# Nanobody mutations against a Bifidobacterium DUF6725 family protein

The target was a DUF6725 family protein from Bifidobacterium, or possibly one domain of it.

Target sequence: MPIPREIPTGARIVARVCEGVDPSDHRMKFRDYVGHVRSWDGHTLEMTRDATANGSRPEQRVTIDVDSIVTIKPVPERPSSRP

Starting nanobody binder, numbered sequentially along the chain: QVQLVESGGGLVQAGGSLRLSCAVSGRTFRDYAMGWFRQAPGKEREFVAGIWRSNIPPYVADSAKGRFTISRDNAKNSVYLQMDSLKPEDTALYYCAAVRITLIGSYSAEDEYQYWGQGTQVTVSS

Backbone model:
């Protein structure tokens, strides 16, 4: 199933979201949101999007309508900062 | 699997209107992007309009922009093509097509569509 019925709060996920169609080449525009679930009620996904590893973008709280979501998949937590 | 059945074609005078319907059987209708294509005699099949879910803007080919409107009704598992201001050049066999949203790259990419209806004839007299 591309969108799970239940998603635990705090789970780390990737949500692939369709953001429209590029008018120049008619291609679908997709964007991946990686982060931790704050809530999921089957219609609205609230998540904290991870900051970029290099710090160029901070954490972001995002709200995503299920009708924009292509897939939701679990992802591993980032490894600790030691070898 | 998924089956598609078009209806609503017919004979109409230029300047008239028709509404095509595409009934989609099977589960998970919301997981499919839908397209309308048409093929006139002696011509290659061409893209007309595409739609995914209601919160993503639909796309209509330039030849039909401003005249045709695509919509979908998830409760009825149906896709519609409202065709207004019809011209003789719109005469064609109209096909409904479906593809899983996880597999589509472009609405107009005919070879990406997995399921096709048999088509409904639209004939526009001058």
């Amino acid at each position: 199933m591309p969108i799970p019925r239940e998603i635990p709060t705090g789970a780390r996920i990737v949500a692939r979201v369709c953001e429209g169609v590029d008018p120049s080449d008619h291609r679908m525009k997709f964007r991946d949101y990686v982060g931790h679930v704050r809530s999921w009620d089957g219609h609205t996904l609230e998540m904290t999007r991870d900051a970029t590893a290099n710090g160029s973008r901070p954490e972001q709280r995002v709200t995503i309508d299920v009708d924009s979501i292509v897939t939701i998949k679990p992802v591993p937590e980032r490894p600790s900062s030691r070898p | 699997q998924v089956q598609l059945v078009e209806s609503g074609g017919g004979l109409v005078q230029a300047g008239g209107s028709l509404r095509l319907s595409c009934a989609v059987s099977g589960r998970t209708f919301r997981d499919y992007a839908m397209g309308w294509f048409r093929q006139a005699p002696g011509k290659e099949r061409e893209f007309v309009a595409g739609i995914w879910r209601s919160n993503i803007p639909p796309y209509v080919a330039d030849s039909a922009k401003g005249r045709f409107t695509i919509s979908r009704d998830n409760a009825k598992n149906s896709v519609y093509l409202q065709m207004d201001s019809l011209k003789p050049e719109d005469t064609a066999l109209y096909y409904c097509a479906a593809v899983r949203i996880t597999l589509i790259g472009s609405y107009s990419a005919e070879d990406e569509y997995q399921y096709w209806g048999q088509g409904t004839q639209v004939t526009v007299s001058s």

Every structure and binding outcome described here was computed, and none was measured.

## Histidine in place of Tyr59

The first candidate put histidine in place of the binder's CDR2 residue Tyr59, which lay against the target's His26 and hydrogen-bonded to it. Predicted binding was essentially unchanged, and the starting design remained the incumbent. Histidine preserved the interactions with His26 and also reached the target's Val21 and Pro23, without evident benefit.

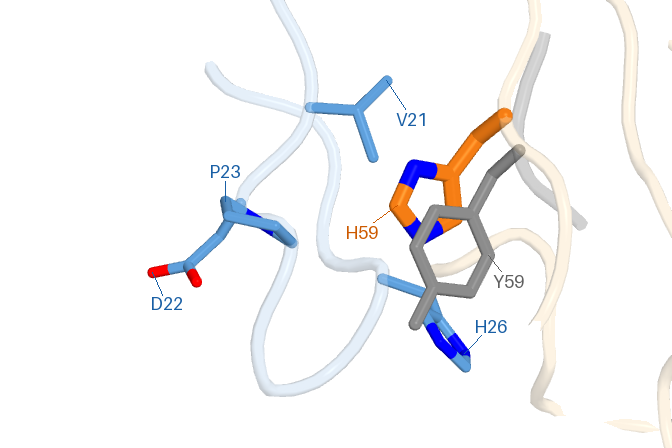
Histidine (orange) in place of binder Tyr59 (gray), with target Val21, Asp22, Pro23 and His26 (blue). Only one of the repeated predictions is pictured each time, with dashes for its possible hydrogen bonds; some don't hold up in repeat predictions, and the text doesn't count them.

## Arginine in place of Gly105

In CDR3, Gly105 formed a backbone-to-backbone hydrogen bond with Met28, on a target strand. With arginine in its place, predicted affinity hardly moved, and the incumbent stayed. The backbone bond persisted and the side chain added no contact, while the binder's Asn55 lost its hydrogen bond to target Ser68.

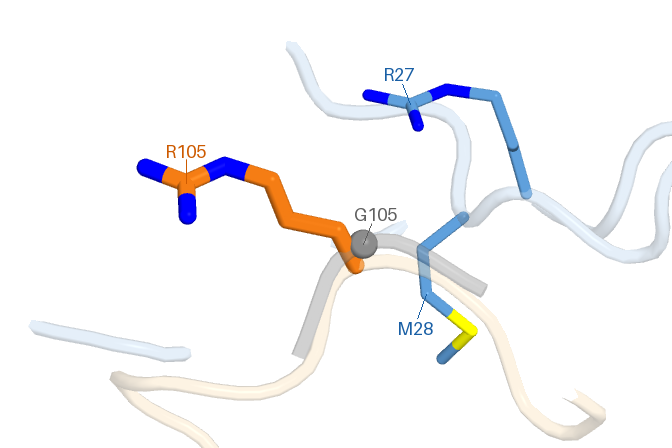
Arginine in place of binder Gly105, beside target Arg27 and Met28.

## Alanine in place of Gly105

Alanine added just a methyl group to the position bonded to target Met28. This candidate was about as likely to bind as the incumbent, by the model, and was not kept. The hydrogen bond survived, suggesting that it did not require glycine's flexibility.

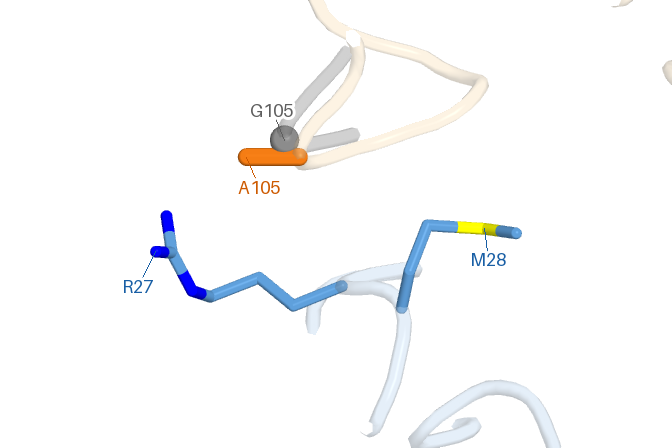
Alanine in place of binder Gly105, beside target Arg27 and Met28.

## Leucine in place of Gly105

Leucine brought a branched hydrophobic side chain to the same backbone contact with target Met28. Predicted binding was unchanged, so glycine stayed. The main-chain bond was again the position's only steady contact.

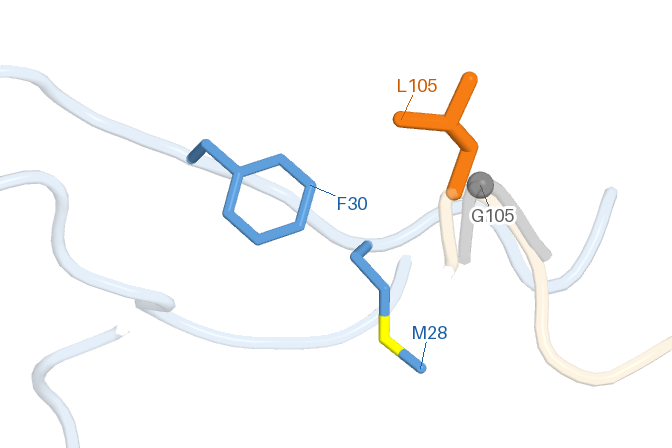
Leucine in place of binder Gly105, near target Met28 and Phe30.

## Leucine in place of Asn55

The binder's Asn55, in CDR2, rested against Asp67 and hydrogen-bonded to Ser68, both in a target helix. Leucine in its place gave a comparable predicted binder and was not adopted. It gave up the hydrogen bond and touched target Asp65 and Asp67, so that bond appeared dispensable.

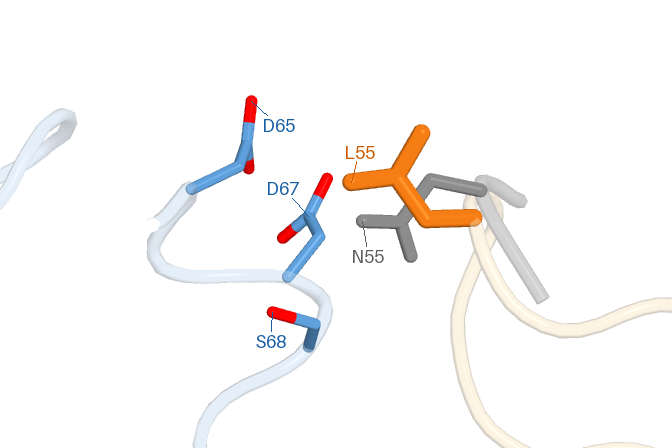
Leucine in place of binder Asn55, with target Asp65, Asp67 and Ser68.

## Glutamate in place of Asp31

Glutamate lengthened the acidic side chain of the binder's Asp31, a CDR1 residue with no persistent target contact. Predicted affinity stayed level, and the incumbent stood. Glutamate did not engage the target either, which probably explained the lack of effect.

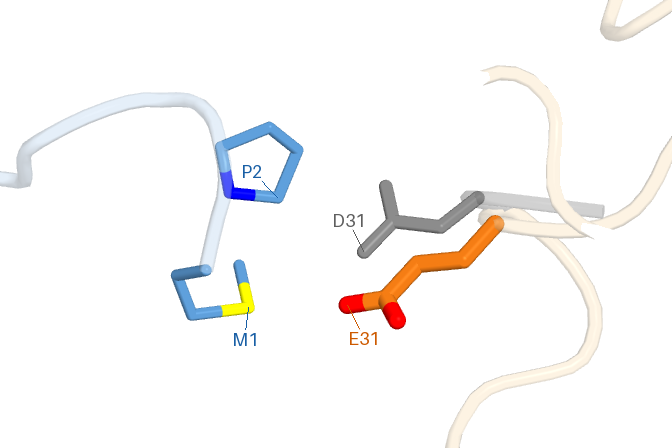
Glutamate in place of binder Asp31, near target Met1 and Pro2.

## Arginine in place of Tyr107

The binder's Tyr107, in CDR3, lay against the target's Val21 and Met28. Arginine in its place made a poorer predicted binder, and tyrosine was retained. The model could not place this candidate reliably, so no new contacts could be assigned. A charged side chain was plausibly a poor substitute for an aromatic ring on this nonpolar patch.

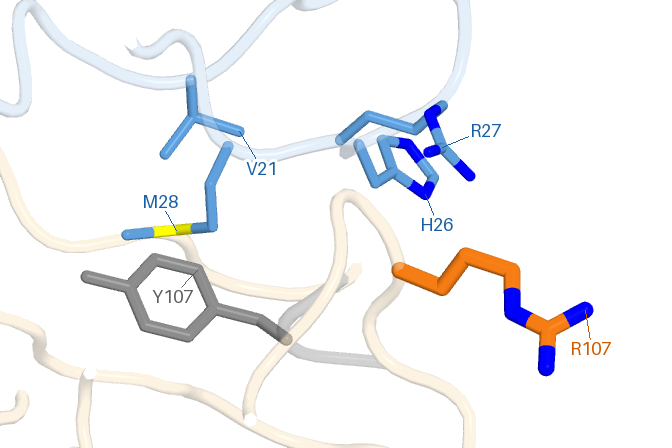
Arginine in place of binder Tyr107, laid onto the earlier design's pose, with target Val21, His26, Arg27 and Met28.

## Phenylalanine in place of Gly105

Phenylalanine introduced an aromatic ring where the binder's Gly105 bonded to the backbone of target Met28. Predicted binding was reduced, and the mutation was discarded. The binding mode was uncertain. Because arginine, alanine and leucine had been tolerated, the likely difficulty was fitting a broad, rigid ring.

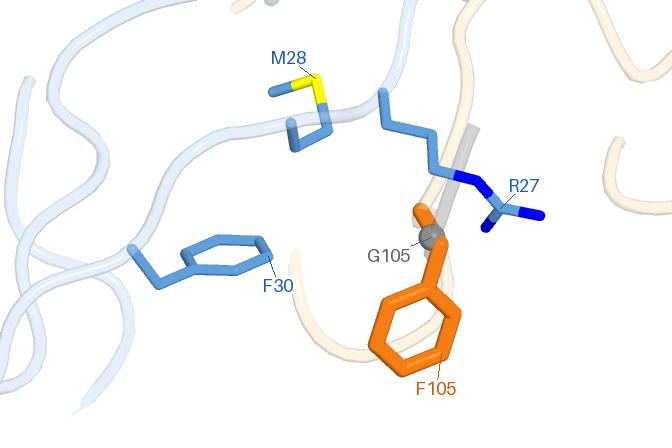
Phenylalanine in place of binder Gly105, near target Arg27, Met28 and Phe30.

## Methionine in place of Tyr59

Methionine replaced the binder tyrosine that touched and hydrogen-bonded to target His26. Predicted affinity increased, and this candidate became the incumbent. Met59 lay against the target's Val21, Pro23 and His26, with no hydrogen bond. Histidine had reached the same residues without a gain, so the advantage may have come from a flexible, nonpolar chain better suiting the valine and proline.

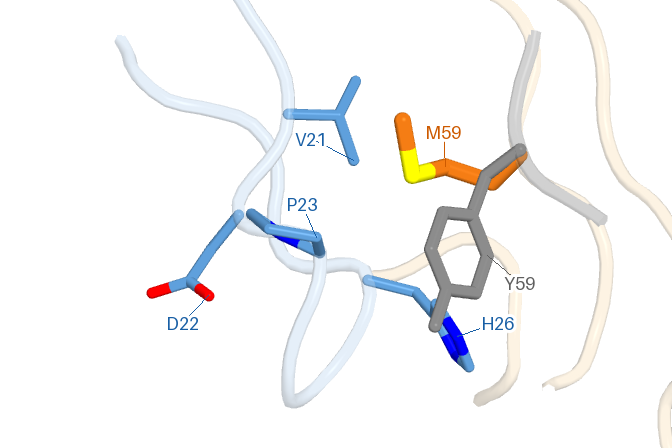
Methionine in place of binder Tyr59, with target Val21, Asp22, Pro23 and His26.

## Tyrosine in place of Ser108

In the new incumbent, CDR3 residue Ser108 hydrogen-bonded to the backbone of target Asp25 and to His26, which it also rested against. With tyrosine in its place, the candidate was less likely to bind, by the model, and was dropped. Tyr108 still touched His26 but formed neither hydrogen bond.

The binder also lost the contacts of Phe47 with target His26 and Met59 with target Pro23, along with the bond from Ser106 to the Asp25 backbone. Its Thr102 gained contact with target Val70. The large ring probably disturbed a close fit around Asp25 and His26.

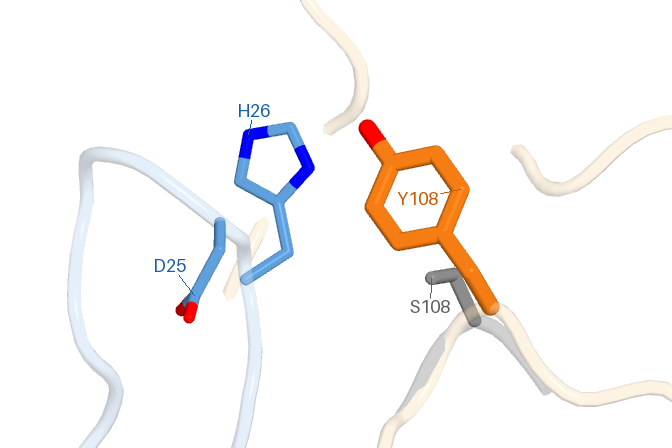
Tyrosine in place of binder Ser108, with target Asp25 and His26.

## Arginine in place of Tyr107, with Met59 present

In this background, the binder's Tyr107 touched target Val21 and Met28 and shared a backbone hydrogen bond with His26. Substituting arginine decreased predicted affinity sharply, leaving the incumbent in place. No dependable pose emerged, as before, reinforcing the inference that this patch favored an aromatic side chain over a charged one.

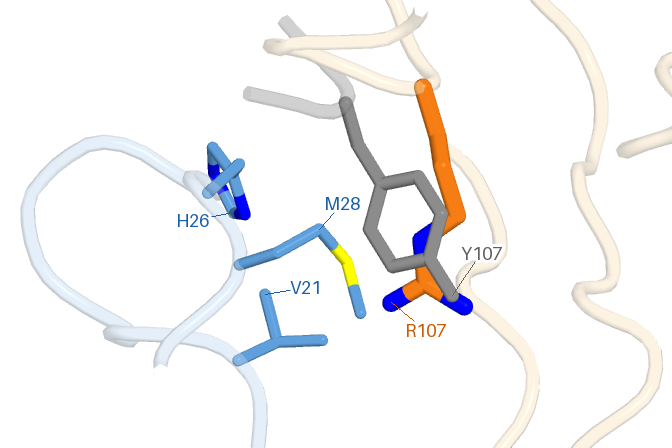
Arginine in place of binder Tyr107, near target Val21, His26 and Met28.

## Tyrosine in place of Ser54

The binder's Ser54, in CDR2, only grazed target Asp67. Tyrosine in its place left predicted binding about the same and was not carried forward. It lay against Asp67 and hydrogen-bonded to it, but these added contacts brought no clear advantage.

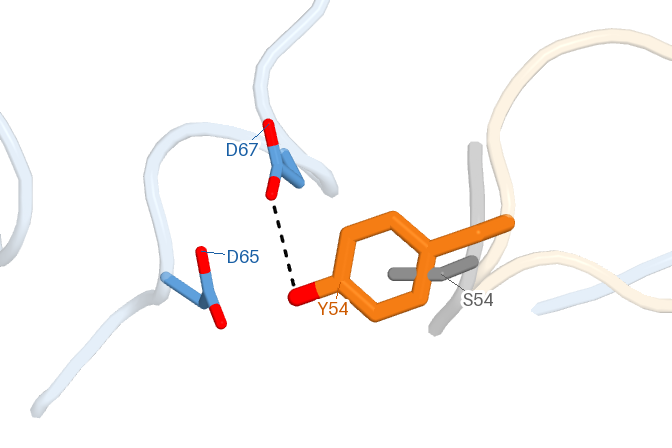
Tyrosine in place of binder Ser54, with target Asp65 and Asp67.

## Threonine in place of Ile104

Threonine, smaller and more polar, replaced Ile104, a CDR3 residue in marginal contact with target Met28 and Phe30. The result was a much poorer predicted binder, and isoleucine stayed. The model found no reliable placement. Such light contacts did not explain so large a loss, although isoleucine may have supported the shape of CDR3.

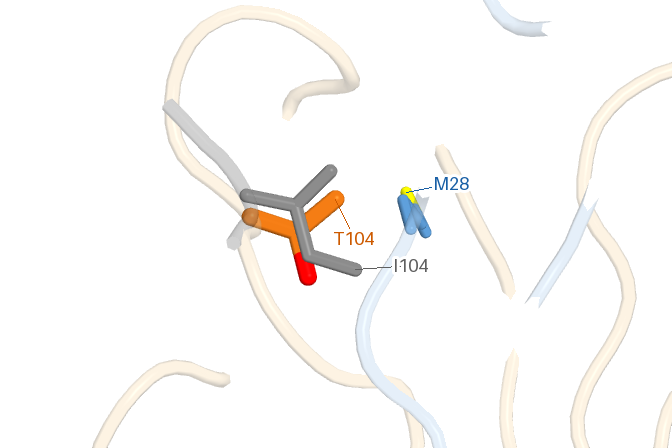
Threonine in place of binder Ile104, near target Met28.

## Phenylalanine in place of Trp52

The binder's Trp52, in CDR2, contacted the target's Cys18, Ser68 and Val70 in the incumbent. Phenylalanine in its place improved predicted binding, and this candidate, which retained Met59, became the incumbent. Phe52 lay against target Cys18 and Met28, and the binder's Ser54 gained a hydrogen bond to target Asp67. The smaller ring may have fitted this nonpolar surface more comfortably and let CDR2 settle against the helix.

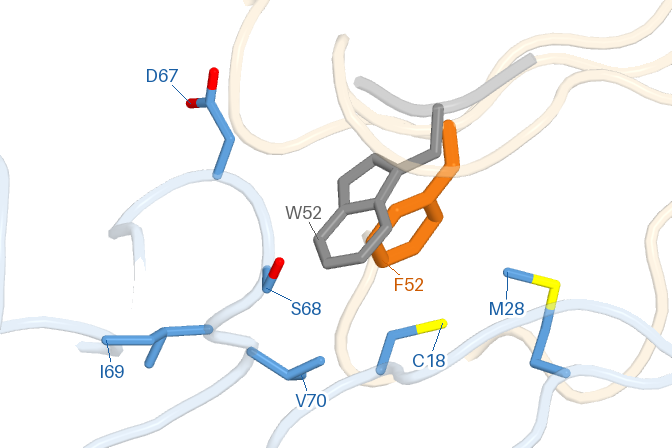
Phenylalanine in place of binder Trp52, with target Cys18, Met28, Asp67, Ser68, Ile69 and Val70.

## Aspartate in place of Leu103

Aspartate placed a negative charge at the binder's Leu103, a CDR3 residue without lasting target contact. Predicted affinity was little changed, and leucine was kept. Aspartate likewise made no steady contact, suggesting that this side chain lay outside the interface.

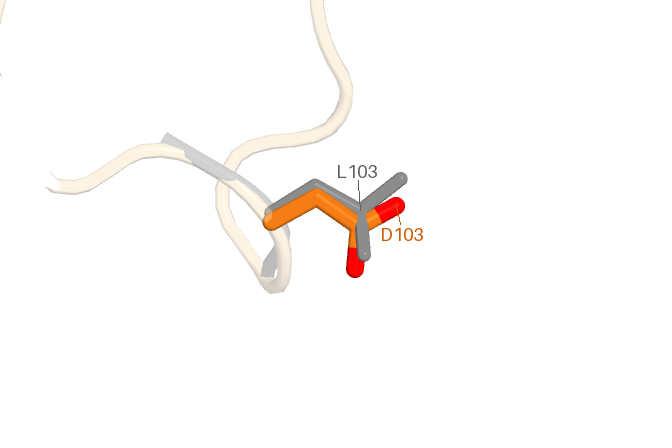
Aspartate in place of binder Leu103, with no target residue close enough to be drawn.

## Isoleucine in place of Pro57

The binder's Pro57, in CDR2, only brushed target Val21. With isoleucine in its place, the candidate was far more likely to bind, by the model, and became the incumbent. Ile57 lay against the target's Cys18 and Ser68.

Nearby, the binder's Phe52 gained contact with target Ser68, and Ser54 with target Asp67. The binder's Arg53 gained a hydrogen bond to the backbone of target Val70 and lost that to Val66, while Asn55 let go of target Asp67 and Ser68. Isoleucine probably filled space that proline could not reach, and removing proline's backbone constraint may have helped CDR2 shift.

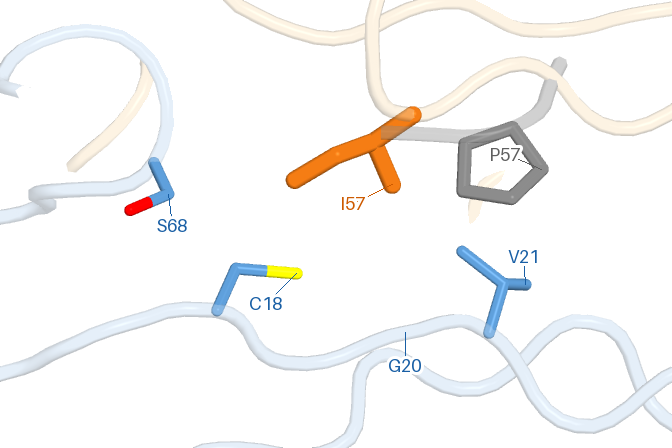
Isoleucine in place of binder Pro57, with target Cys18, Gly20, Val21 and Ser68.

## The final design and what the target favors

The best design carried Phe52, Ile57 and Met59, all in CDR2. It was a far better predicted binder than the starting nanobody, and its interface was modelled with confidence.

Final sequence: QVQLVESGGGLVQAGGSLRLSCAVSGRTFRDYAMGWFRQAPGKEREFVAGIFRSNIIPMVADSAKGRFTISRDNAKNSVYLQMDSLKPEDTALYYCAAVRITLIGSYSAEDEYQYWGQGTQVTVSS

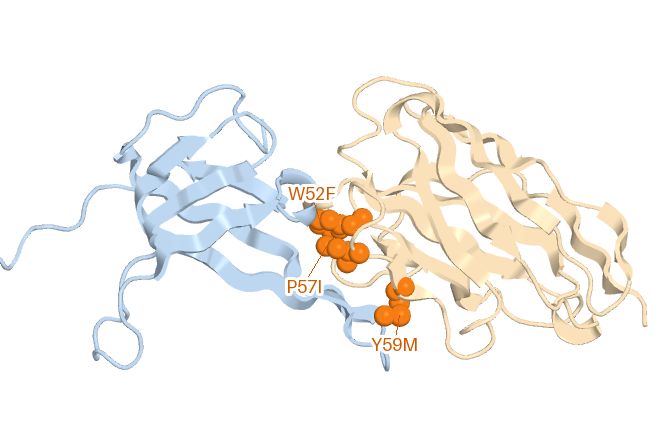
The final complex, with the target in pale blue, the binder in pale orange and the side chains that differ from the start as orange spheres.

The predictions favored hydrophobic side chains fitted to the surface around the target's Cys18, Val21, Pro23 and Met28. On the binder, that meant phenylalanine rather than tryptophan at 52, isoleucine at 57, flexible methionine at 59 and aromatic tyrosine at 107. They also favored keeping Ile104, despite its slight contact.

Polar contacts flanked this surface. The binder's Gly105, Ser106, Tyr107 and Ser108 hydrogen-bonded along the target's Asp25 to Met28 segment, largely to its backbone, and a small hydroxyl side chain suited position 108. Around the target helix, the binder's Arg30 formed a salt bridge with Asp67, Ser54 hydrogen-bonded to the same aspartate, and Arg53 bonded to the backbone of Ile69 and Val70. Neither arginine was mutated, so their importance remained untested.

The predictions argued against arginine at binder position 107, threonine at 104, and bulky rings at 105 or 108. The mutations tried at 31, 54, 55 and 103 made little difference, and added contacts alone did not reliably raise predicted affinity.